User: The target is bacterial holo-[acyl-carrier-protein] synthase.

Target sequence: MTIFGTGIDLVEIKRFADVVDRFGERFLKRVFTESELAYCLSRPNFEMHLAARFAAKEAVSKALGTGWGSFSWRDIEVNNDPSGAPKVNLSGGAAKIFAESKGEGMLISISHTKDMAIAQAIIIKGKREEG

Starting nanobody, numbered sequentially along the chain: QLQLVESGGGLVQPGGSLRLSCEASGFSVSRNQMYWYRQAPGKQRELVAFISSKGMTIYADSVKGRFTISRDNAKNTVYLQMNSLRPEDTAIYYCVTLYNRGPRDWKYWGKGTPVTVSS

In silico complex, binder last:
Amino acid sequence: MTIFGTGIDLVEIKRFADVVDRFGERFLKRVFTESELAYCLSRPNFEMHLAARFAAKEAVSKALGTGWGSFSWRDIEVNNDPSGAPKVNLSGGAAKIFAESKGEGMLISISHTKDMAIAQAIIIKGKREEG
Amino acid sequence: QLQLVESGGGLVQPGGSLRLSCEASGFSVSRNQMYWYRQAPGKQRELVAFISSKGMTIYADSVKGRFTISRDNAKNTVYLQMNSLRPEDTAIYYCVTLYNRGPRDWKYWGKGTPVTVSS
Repeated sequence: MTIFGTGIDLVEIKRFADVVDRFGERFLKRVFTESELAYCLSRPNFEMHLAARFAAKEAVSKALGTGWGSFSWRDIEVNNDPSGAPKVNLSGGAAKIFAESKGEGMLISISHTKDMAIAQAIIIKGKREEG
Repeated sequence: QLQLVESGGGLVQPGGSLRLSCEASGFSVSRNQMYWYRQAPGKQRELVAFISSKGMTIYADSVKGRFTISRDNAKNTVYLQMNSLRPEDTAIYYCVTLYNRGPRDWKYWGKGTPVTVSS
């Protein structure tokens, strides 16, 4: 098992909330899927939950190594599995880049305080090369 | 005590309009995020409209441009103006808030007001 790429991102929640206040629904719908919005908006302190997912999307983008020019924010969807752990679903251009990277798995971890959200993404590559 | 009472539902023809009201007691609508959800027969409850404590609004894609959430802080009331109604808008509509009491948060649901759109 080999780590092929990593990304980490730190988001100041108040600054993120100011962006949400300024740009509103248009910004949120460009960045988040409807599933992500339904979950986050149903939580107290919804800006914190949105900021954490924003950090996760940034971390995944960095791990893929191409920046945002090749895919949209919505191509990286963060959902919770039944245990409550965050999971990433890739679609569109992000899924294409991931497949081209020969990654076999994507792991994320998310943490936050009242002020900051942080996310890490790790791309796992298990392909063995024979000489 | 905390209470949410919806009203304004009914039977309406396609293309018509309704305004739903949600009177709140026990808390201030101006300081809380407020929601309208709906549940069509045989389907799960879905978010229709959201208004934050700061007044930011979000709508489901299916209703954007036709529905408007608003509030009247003096009356402690949240509204859902529903225009250009379609048969697929038929559902029970619920007013919802989050109510933080100590270490737990959970949704508080009104009893719902039925809306039927049929020709």

Advisor: The structures and binding effects here are all computed, and only experiments could confirm them.

User: Does mutating the binder's methionine 56 to alanine and tyrosine 59 to glutamate make the association less stable?

Advisor: Yes, it is predicted to become far less stable. In the parent, the best design so far, Met56 rests against target Val20, Gly24, Leu28 and Phe46, while the Tyr59 backbone hydrogen-bonds to target Glu25 and Lys29. The variant cannot be placed reliably. Alanine may leave the hydrophobic patch uncovered, and glutamate may repel Glu25.

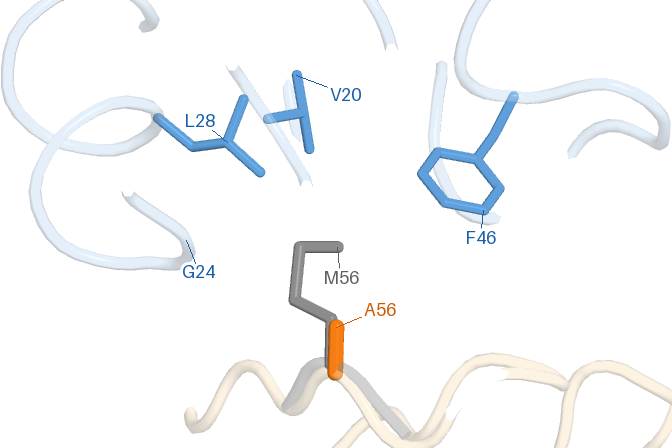
Methionine 56 to alanine, overlaid on the parent's pose, with the old side chain gray, the new one orange, and target Val20, Gly24, Leu28 and Phe46 blue. The close-ups each come from a single predicted structure, whose polar contacts are dashed; some don't hold up in repeat predictions, and the text doesn't count them.

User: Would glutamine 33 to asparagine with lysine 54 to asparagine be a step backward for this binder?

Advisor: Yes, predicted binding worsens. Gln33 hydrogen-bonds to the backbone of target Arg43 and touches target Phe46, and Lys54 forms a salt bridge with target Asp21. The new contacts are uncertain, but asparagine may be too short at 33, and it lacks the charge for a salt bridge at 54.

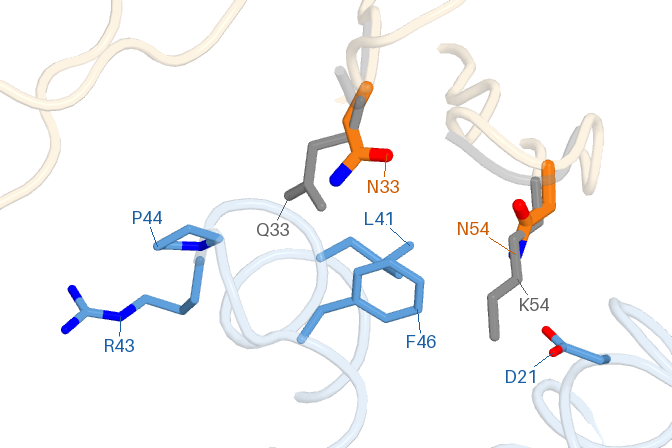
Glutamine 33 and lysine 54 to asparagine, with target Asp21, Arg43 and Phe46.

User: What happens to binding with glutamine 33 to lysine and serine 52 to leucine?

Advisor: It likely goes down sharply. Both original residues touch target Phe46, and the variant has no dependable pose. Leucine may crowd that ring, while lysine brings a positive charge near target Arg43.

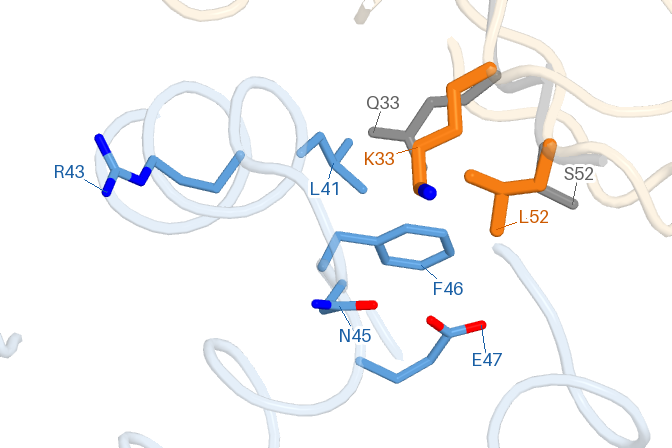
Glutamine 33 to lysine and serine 52 to leucine, overlaid on the parent's pose beside target Leu41, Arg43 and Phe46.

User: Do phenylalanine 50 to threonine and isoleucine 58 to valine make the association less stable?

Advisor: Yes, computed stability falls a long way. Phe50 lies against target Leu41 and Phe46, and Ile58 against target Glu25, Leu28 and Leu41. Where the variant sits is unclear, but both mutations remove hydrophobic bulk that probably helps bury Leu41.

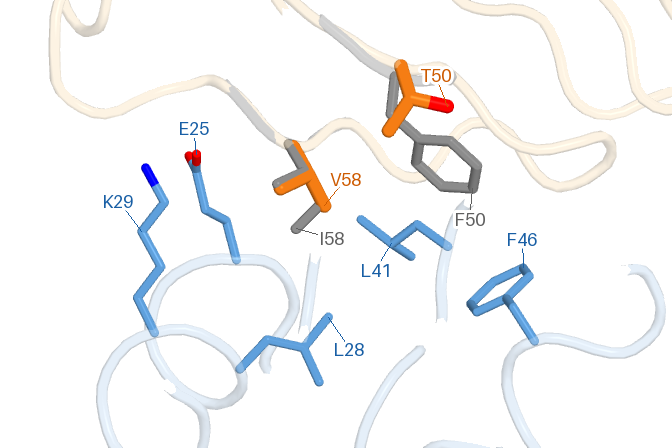
Phenylalanine 50 to threonine and isoleucine 58 to valine, overlaid on the parent's pose near target Leu28, Leu41 and Phe46.

User: Would tyrosine 35 to arginine with methionine 56 to aspartate set the binder back?

Advisor: Yes, binding is expected to worsen greatly, so the starting design remains the parent. Tyr35 contacts target Leu41 and Ser42 and hydrogen-bonds to the Leu41 backbone, while Met56 covers a largely nonpolar patch. No trustworthy arrangement emerges, perhaps because burying a charge at either site is costly.

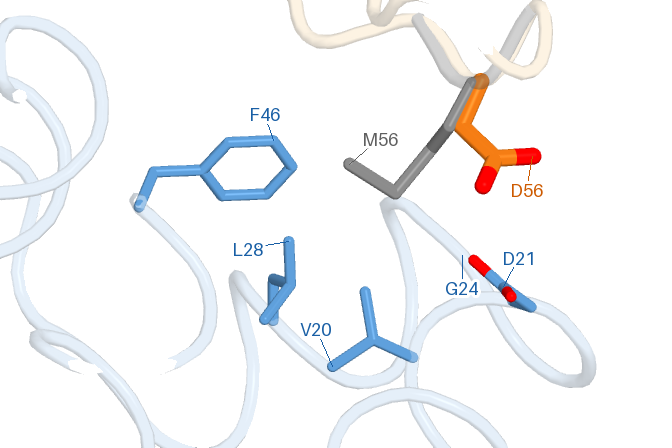
Methionine 56 to aspartate, overlaid on the parent's pose near target Val20, Asp21, Leu28 and Phe46.

User: What happens to binding in the methionine 56 to leucine variant?

Advisor: It likely goes up, and this becomes the parent. Leu56 keeps target Gly24 and Phe46 but loses Val20 and Leu28 in this model, and binder Lys64 stops leaning on target Glu25. These losses don't explain the gain. Leucine may supply hydrophobic surface with less flexibility to give up on binding.

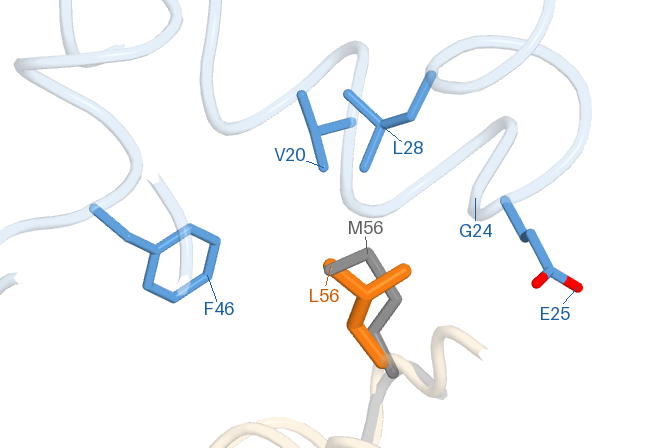
Methionine 56 to leucine, with target Val20, Gly24, Leu28 and Phe46.

User: Does isoleucine 58 to leucine make the association less stable?

Advisor: Yes, the modelled association weakens, so Ile58 stays. Leucine retains target Glu25, Leu28 and Leu41 and adds Lys29 and Leu37, while binder Lys64 settles against Glu25 again. Touching more of the target evidently need not mean a better fit.

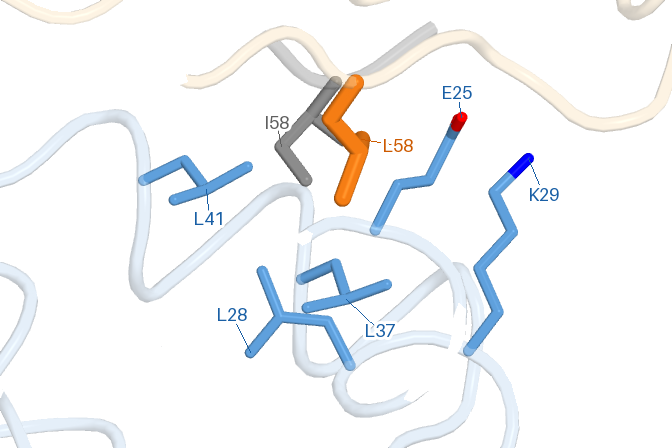
Isoleucine 58 to leucine, with target Glu25, Leu28, Lys29, Leu37 and Leu41.

User: Would isoleucine 58 to tyrosine be a step backward?

Advisor: No, it is a predicted step forward, and Tyr58 joins Leu56 in the parent. The side chain keeps target Leu41 and shifts from Glu25 and Leu28 to Lys29 and Leu37. Leucine reaches those residues too, so the advantage may lie in how a flat ring fits this helical surface.

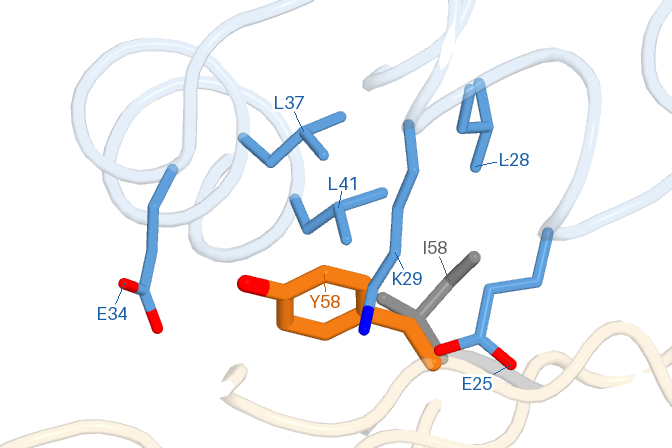
Isoleucine 58 to tyrosine, with target Lys29, Leu37 and Leu41.

User: What happens to binding with leucine 98 to valine and tyrosine 99 to arginine?

Advisor: It likely rises, and both mutations carry forward. In CDR3, Leu98 touches target Arg43 and Pro44, whereas Val98 touches only Pro44. Neither residue at 99 makes lasting contact. Binder Gln33 also gains Pro44, and binder Lys64 is no longer near the like charge of target Lys29. Valine may fit more easily against the target loop, but this step cannot apportion the credit.

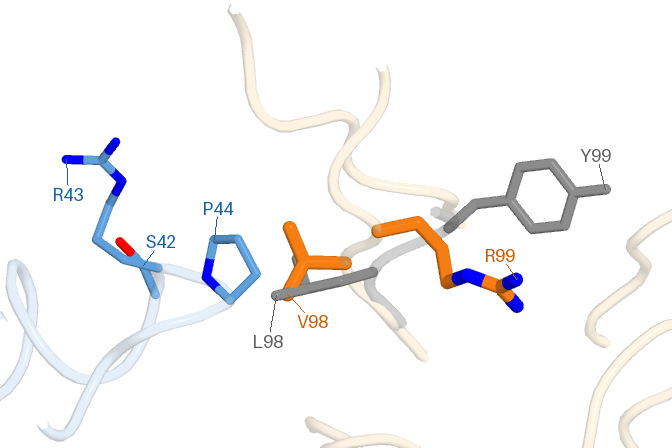
Leucine 98 to valine and tyrosine 99 to arginine, with target Ser42, Arg43 and Pro44.

User: Does phenylalanine 50 to valine destabilize the association?

Advisor: Yes, the predicted loss is large. Phe50 spans target Leu41 and Phe46, and with valine the binder finds no convincing position. A small hydrophobic side chain seems unable to replace the ring.

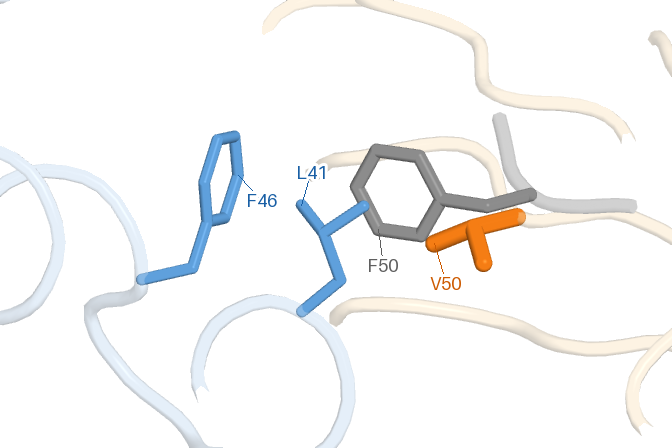
Phenylalanine 50 to valine, with target Leu41 and Phe46.

User: Would phenylalanine 50 to valine together with aspartate 105 to leucine be a step backward?

Advisor: Yes, computed binding is far worse. Besides the ring at 50, this removes Asp105, which forms a salt bridge with target Arg43 and touches target Pro44. The new contacts are unresolved, and since Val50 is so damaging alone, the effect of Leu105 is unknown.

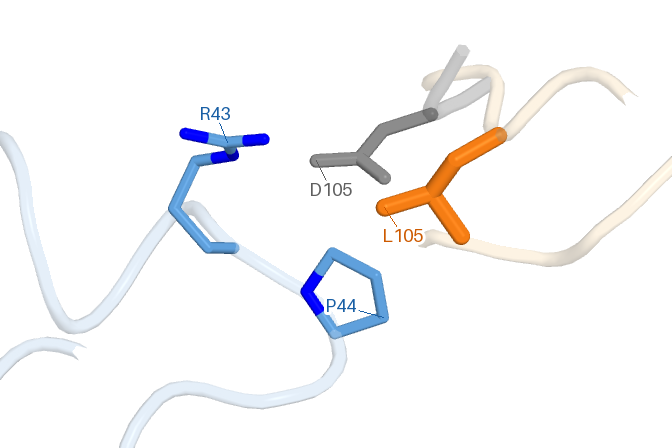
Aspartate 105 to leucine, overlaid on the parent's pose beside target Arg43 and Pro44.

User: What happens to binding with asparagine 100 to glutamine and tryptophan 106 to valine?

Advisor: It likely goes up, and the parent takes on both. Asn100 only grazes target Pro44, while the longer Gln100 rests against it. Position 106 has no consistent contact before or after. Binder Tyr35 gains a hydrogen bond to the backbone of target Ser42, although binder Lys64 again approaches target Lys29. A closer fit along the loop may explain the gain, but either mutation could be responsible.

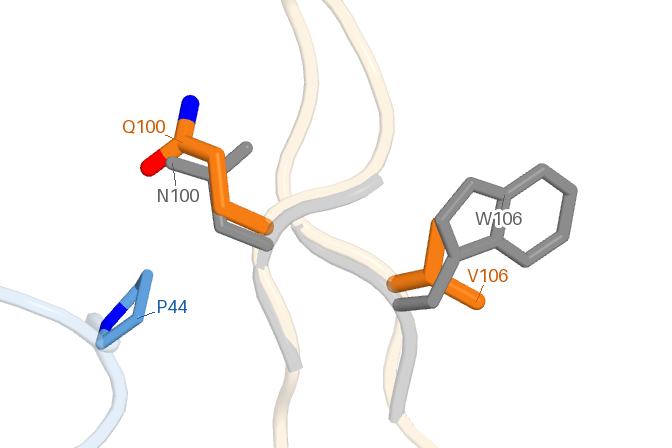
Asparagine 100 to glutamine and tryptophan 106 to valine, with target Pro44.

User: Do phenylalanine 50 to isoleucine and leucine 56 to methionine make the association less stable?

Advisor: Yes, it is expected to be much less stable. In the current parent, Leu56 covers target Val20, Gly24, Leu28 and Phe46, and Phe50 meets target Leu41 and Phe46. The variant's placement is uncertain. It loses the ring and undoes an earlier gain, so both mutations may contribute.

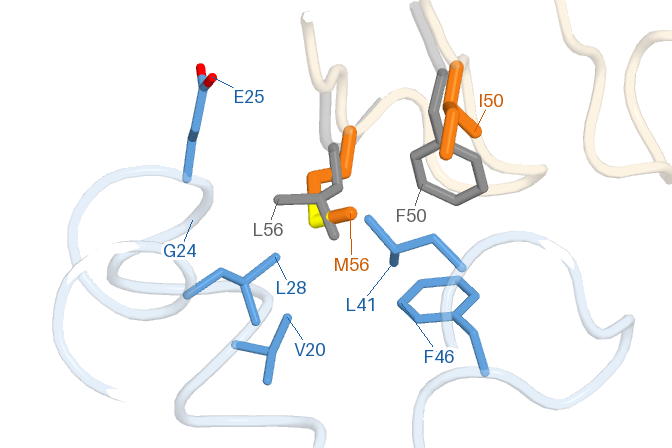
Phenylalanine 50 to isoleucine and leucine 56 to methionine, with target Val20, Leu28, Leu41 and Phe46.

User: Would glutamine 33 to arginine set the binder back?

Advisor: Yes, predicted binding worsens greatly. Gln33 sits against target Pro44 and Phe46 and hydrogen-bonds to the backbone of target Arg43. Arginine yields no reliable pose, suggesting that this site has little tolerance for a long, positively charged side chain.

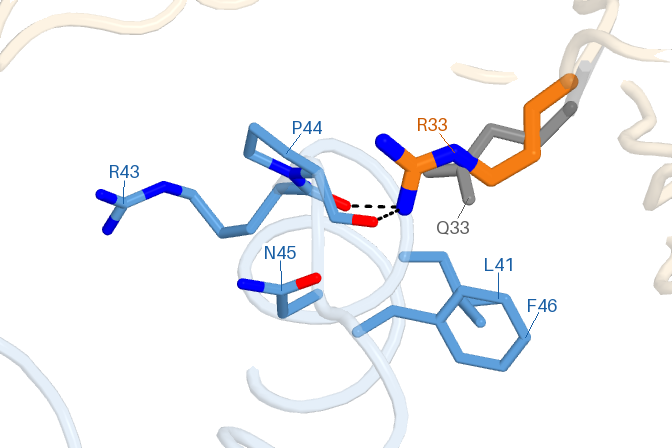
Glutamine 33 to arginine, with target Arg43, Pro44 and Phe46.

User: What happens to binding in the threonine 57 to asparagine variant?

Advisor: It likely stays put, and the parent keeps Thr57. Either residue merely brushes target Glu25, which may be why the swap matters little. Elsewhere, binder Lys54 gains packing against target Asp21, binder Leu56 loses target Leu28, and binder Lys64 parts from target Lys29.

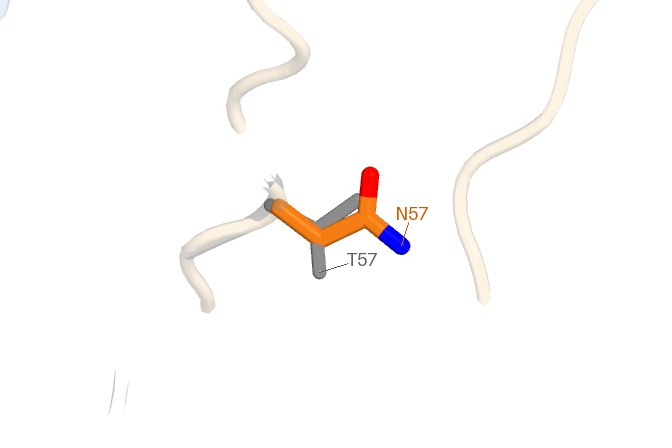
Threonine 57 to asparagine, with no target residue near enough to draw.

User: Do tyrosine 35 to phenylalanine and phenylalanine 50 to tyrosine make the association less stable?

Advisor: Yes, modelled stability drops steeply. Tyr35 hydrogen-bonds to the target backbone at Leu41 and Ser42, and Phe50 lies on target Leu41 and Phe46. The variant cannot be positioned with confidence. It plausibly removes a useful hydroxyl and adds another in nonpolar surroundings, though the effects are not separated.

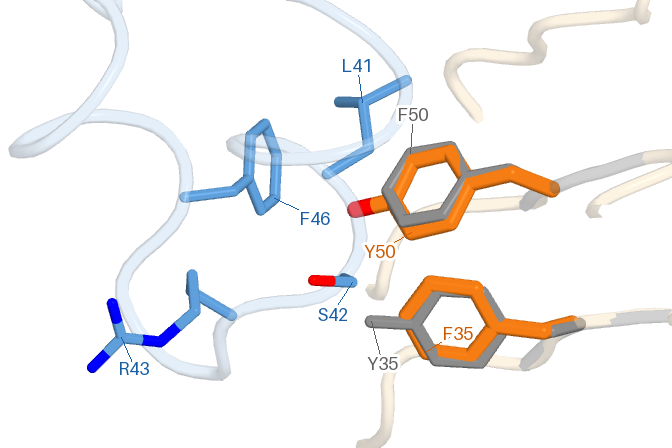
Tyrosine 35 to phenylalanine and phenylalanine 50 to tyrosine, overlaid on the parent's pose near target Leu41, Ser42 and Phe46.

User: Would phenylalanine 50 to leucine be a step backward?

Advisor: Yes, a large one in the predictions. Leu50 keeps target Leu41 but loses Phe46. Binder Tyr35 also loses its hydrogen bond to target Ser42, and binder Leu56 its contact with target Leu28. The ring may both reach Phe46 and hold neighboring contacts in place.

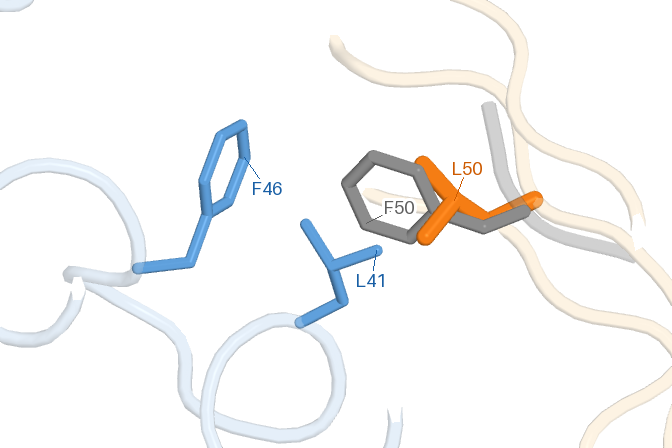
Phenylalanine 50 to leucine, with target Leu41 and Phe46.

User: What happens to binding with arginine 104 to aspartate?

Advisor: It likely stays about the same, and the parent is unchanged. Neither side chain steadily engages the target, which probably explains why reversing the charge has so little effect.

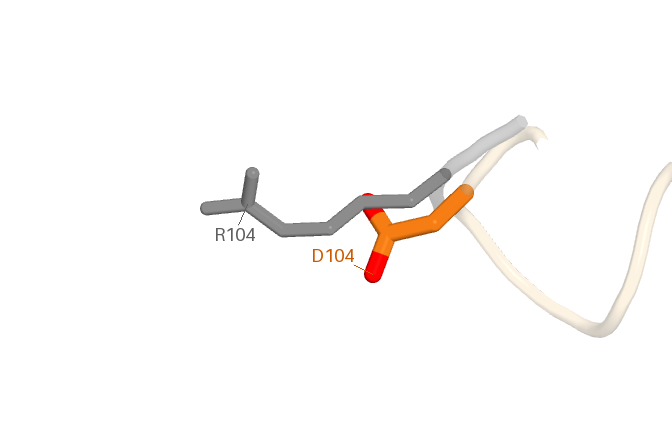
Arginine 104 to aspartate, with no target residue close enough to show.

User: Which design comes out best overall?

Advisor: The current parent, which is predicted to bind far better than the start and has a confidently modelled interface. It carries methionine 56 to leucine, isoleucine 58 to tyrosine, leucine 98 to valine, tyrosine 99 to arginine, asparagine 100 to glutamine and tryptophan 106 to valine.

Its sequence: QLQLVESGGGLVQPGGSLRLSCEASGFSVSRNQMYWYRQAPGKQRELVAFISSKGLTYYADSVKGRFTISRDNAKNTVYLQMNSLRPEDTAIYYCVTVRQRGPRDVKYWGKGTPVTVSS

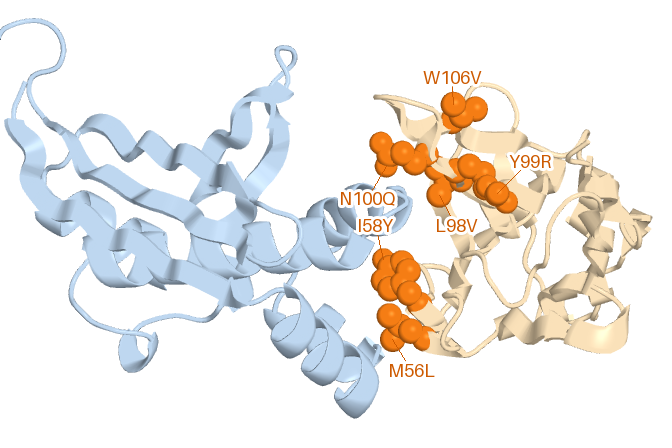
The whole complex, with the target pale blue, the binder pale orange, and side chains that differ from the start as orange spheres.

User: What does this target want from a binder?

Advisor: The predictions favor well-shaped hydrophobic cover for the target's helices from CDR2: phenylalanine at 50 across target Leu41 and Phe46, leucine at 56 by target Gly24 and Phe46, and tyrosine at 58 along target Lys29, Leu37 and Leu41. Single mutations support each choice.

They also favor neutral hydrogen-bonding side chains, binder Gln33 and Tyr35, facing the target backbone from Leu41 to Arg43, with binder Val98 and Gln100 against target Pro44. Of these, only position 33 is tested alone. Around this core, the model pairs binder Lys54, Asp61, Lys64 and Asp105 with target Asp21, Lys29, Glu25 and Arg43, respectively, though no step isolates those salt bridges.

The clearest things to avoid are an aliphatic side chain at binder position 50, arginine at 33 and leucine at 58. Paired mutations also caution against a tiny or charged residue at 56, added bulk at 52, and replacing Tyr35. Positions 57 and 104 appear tolerant of the substitutions tried.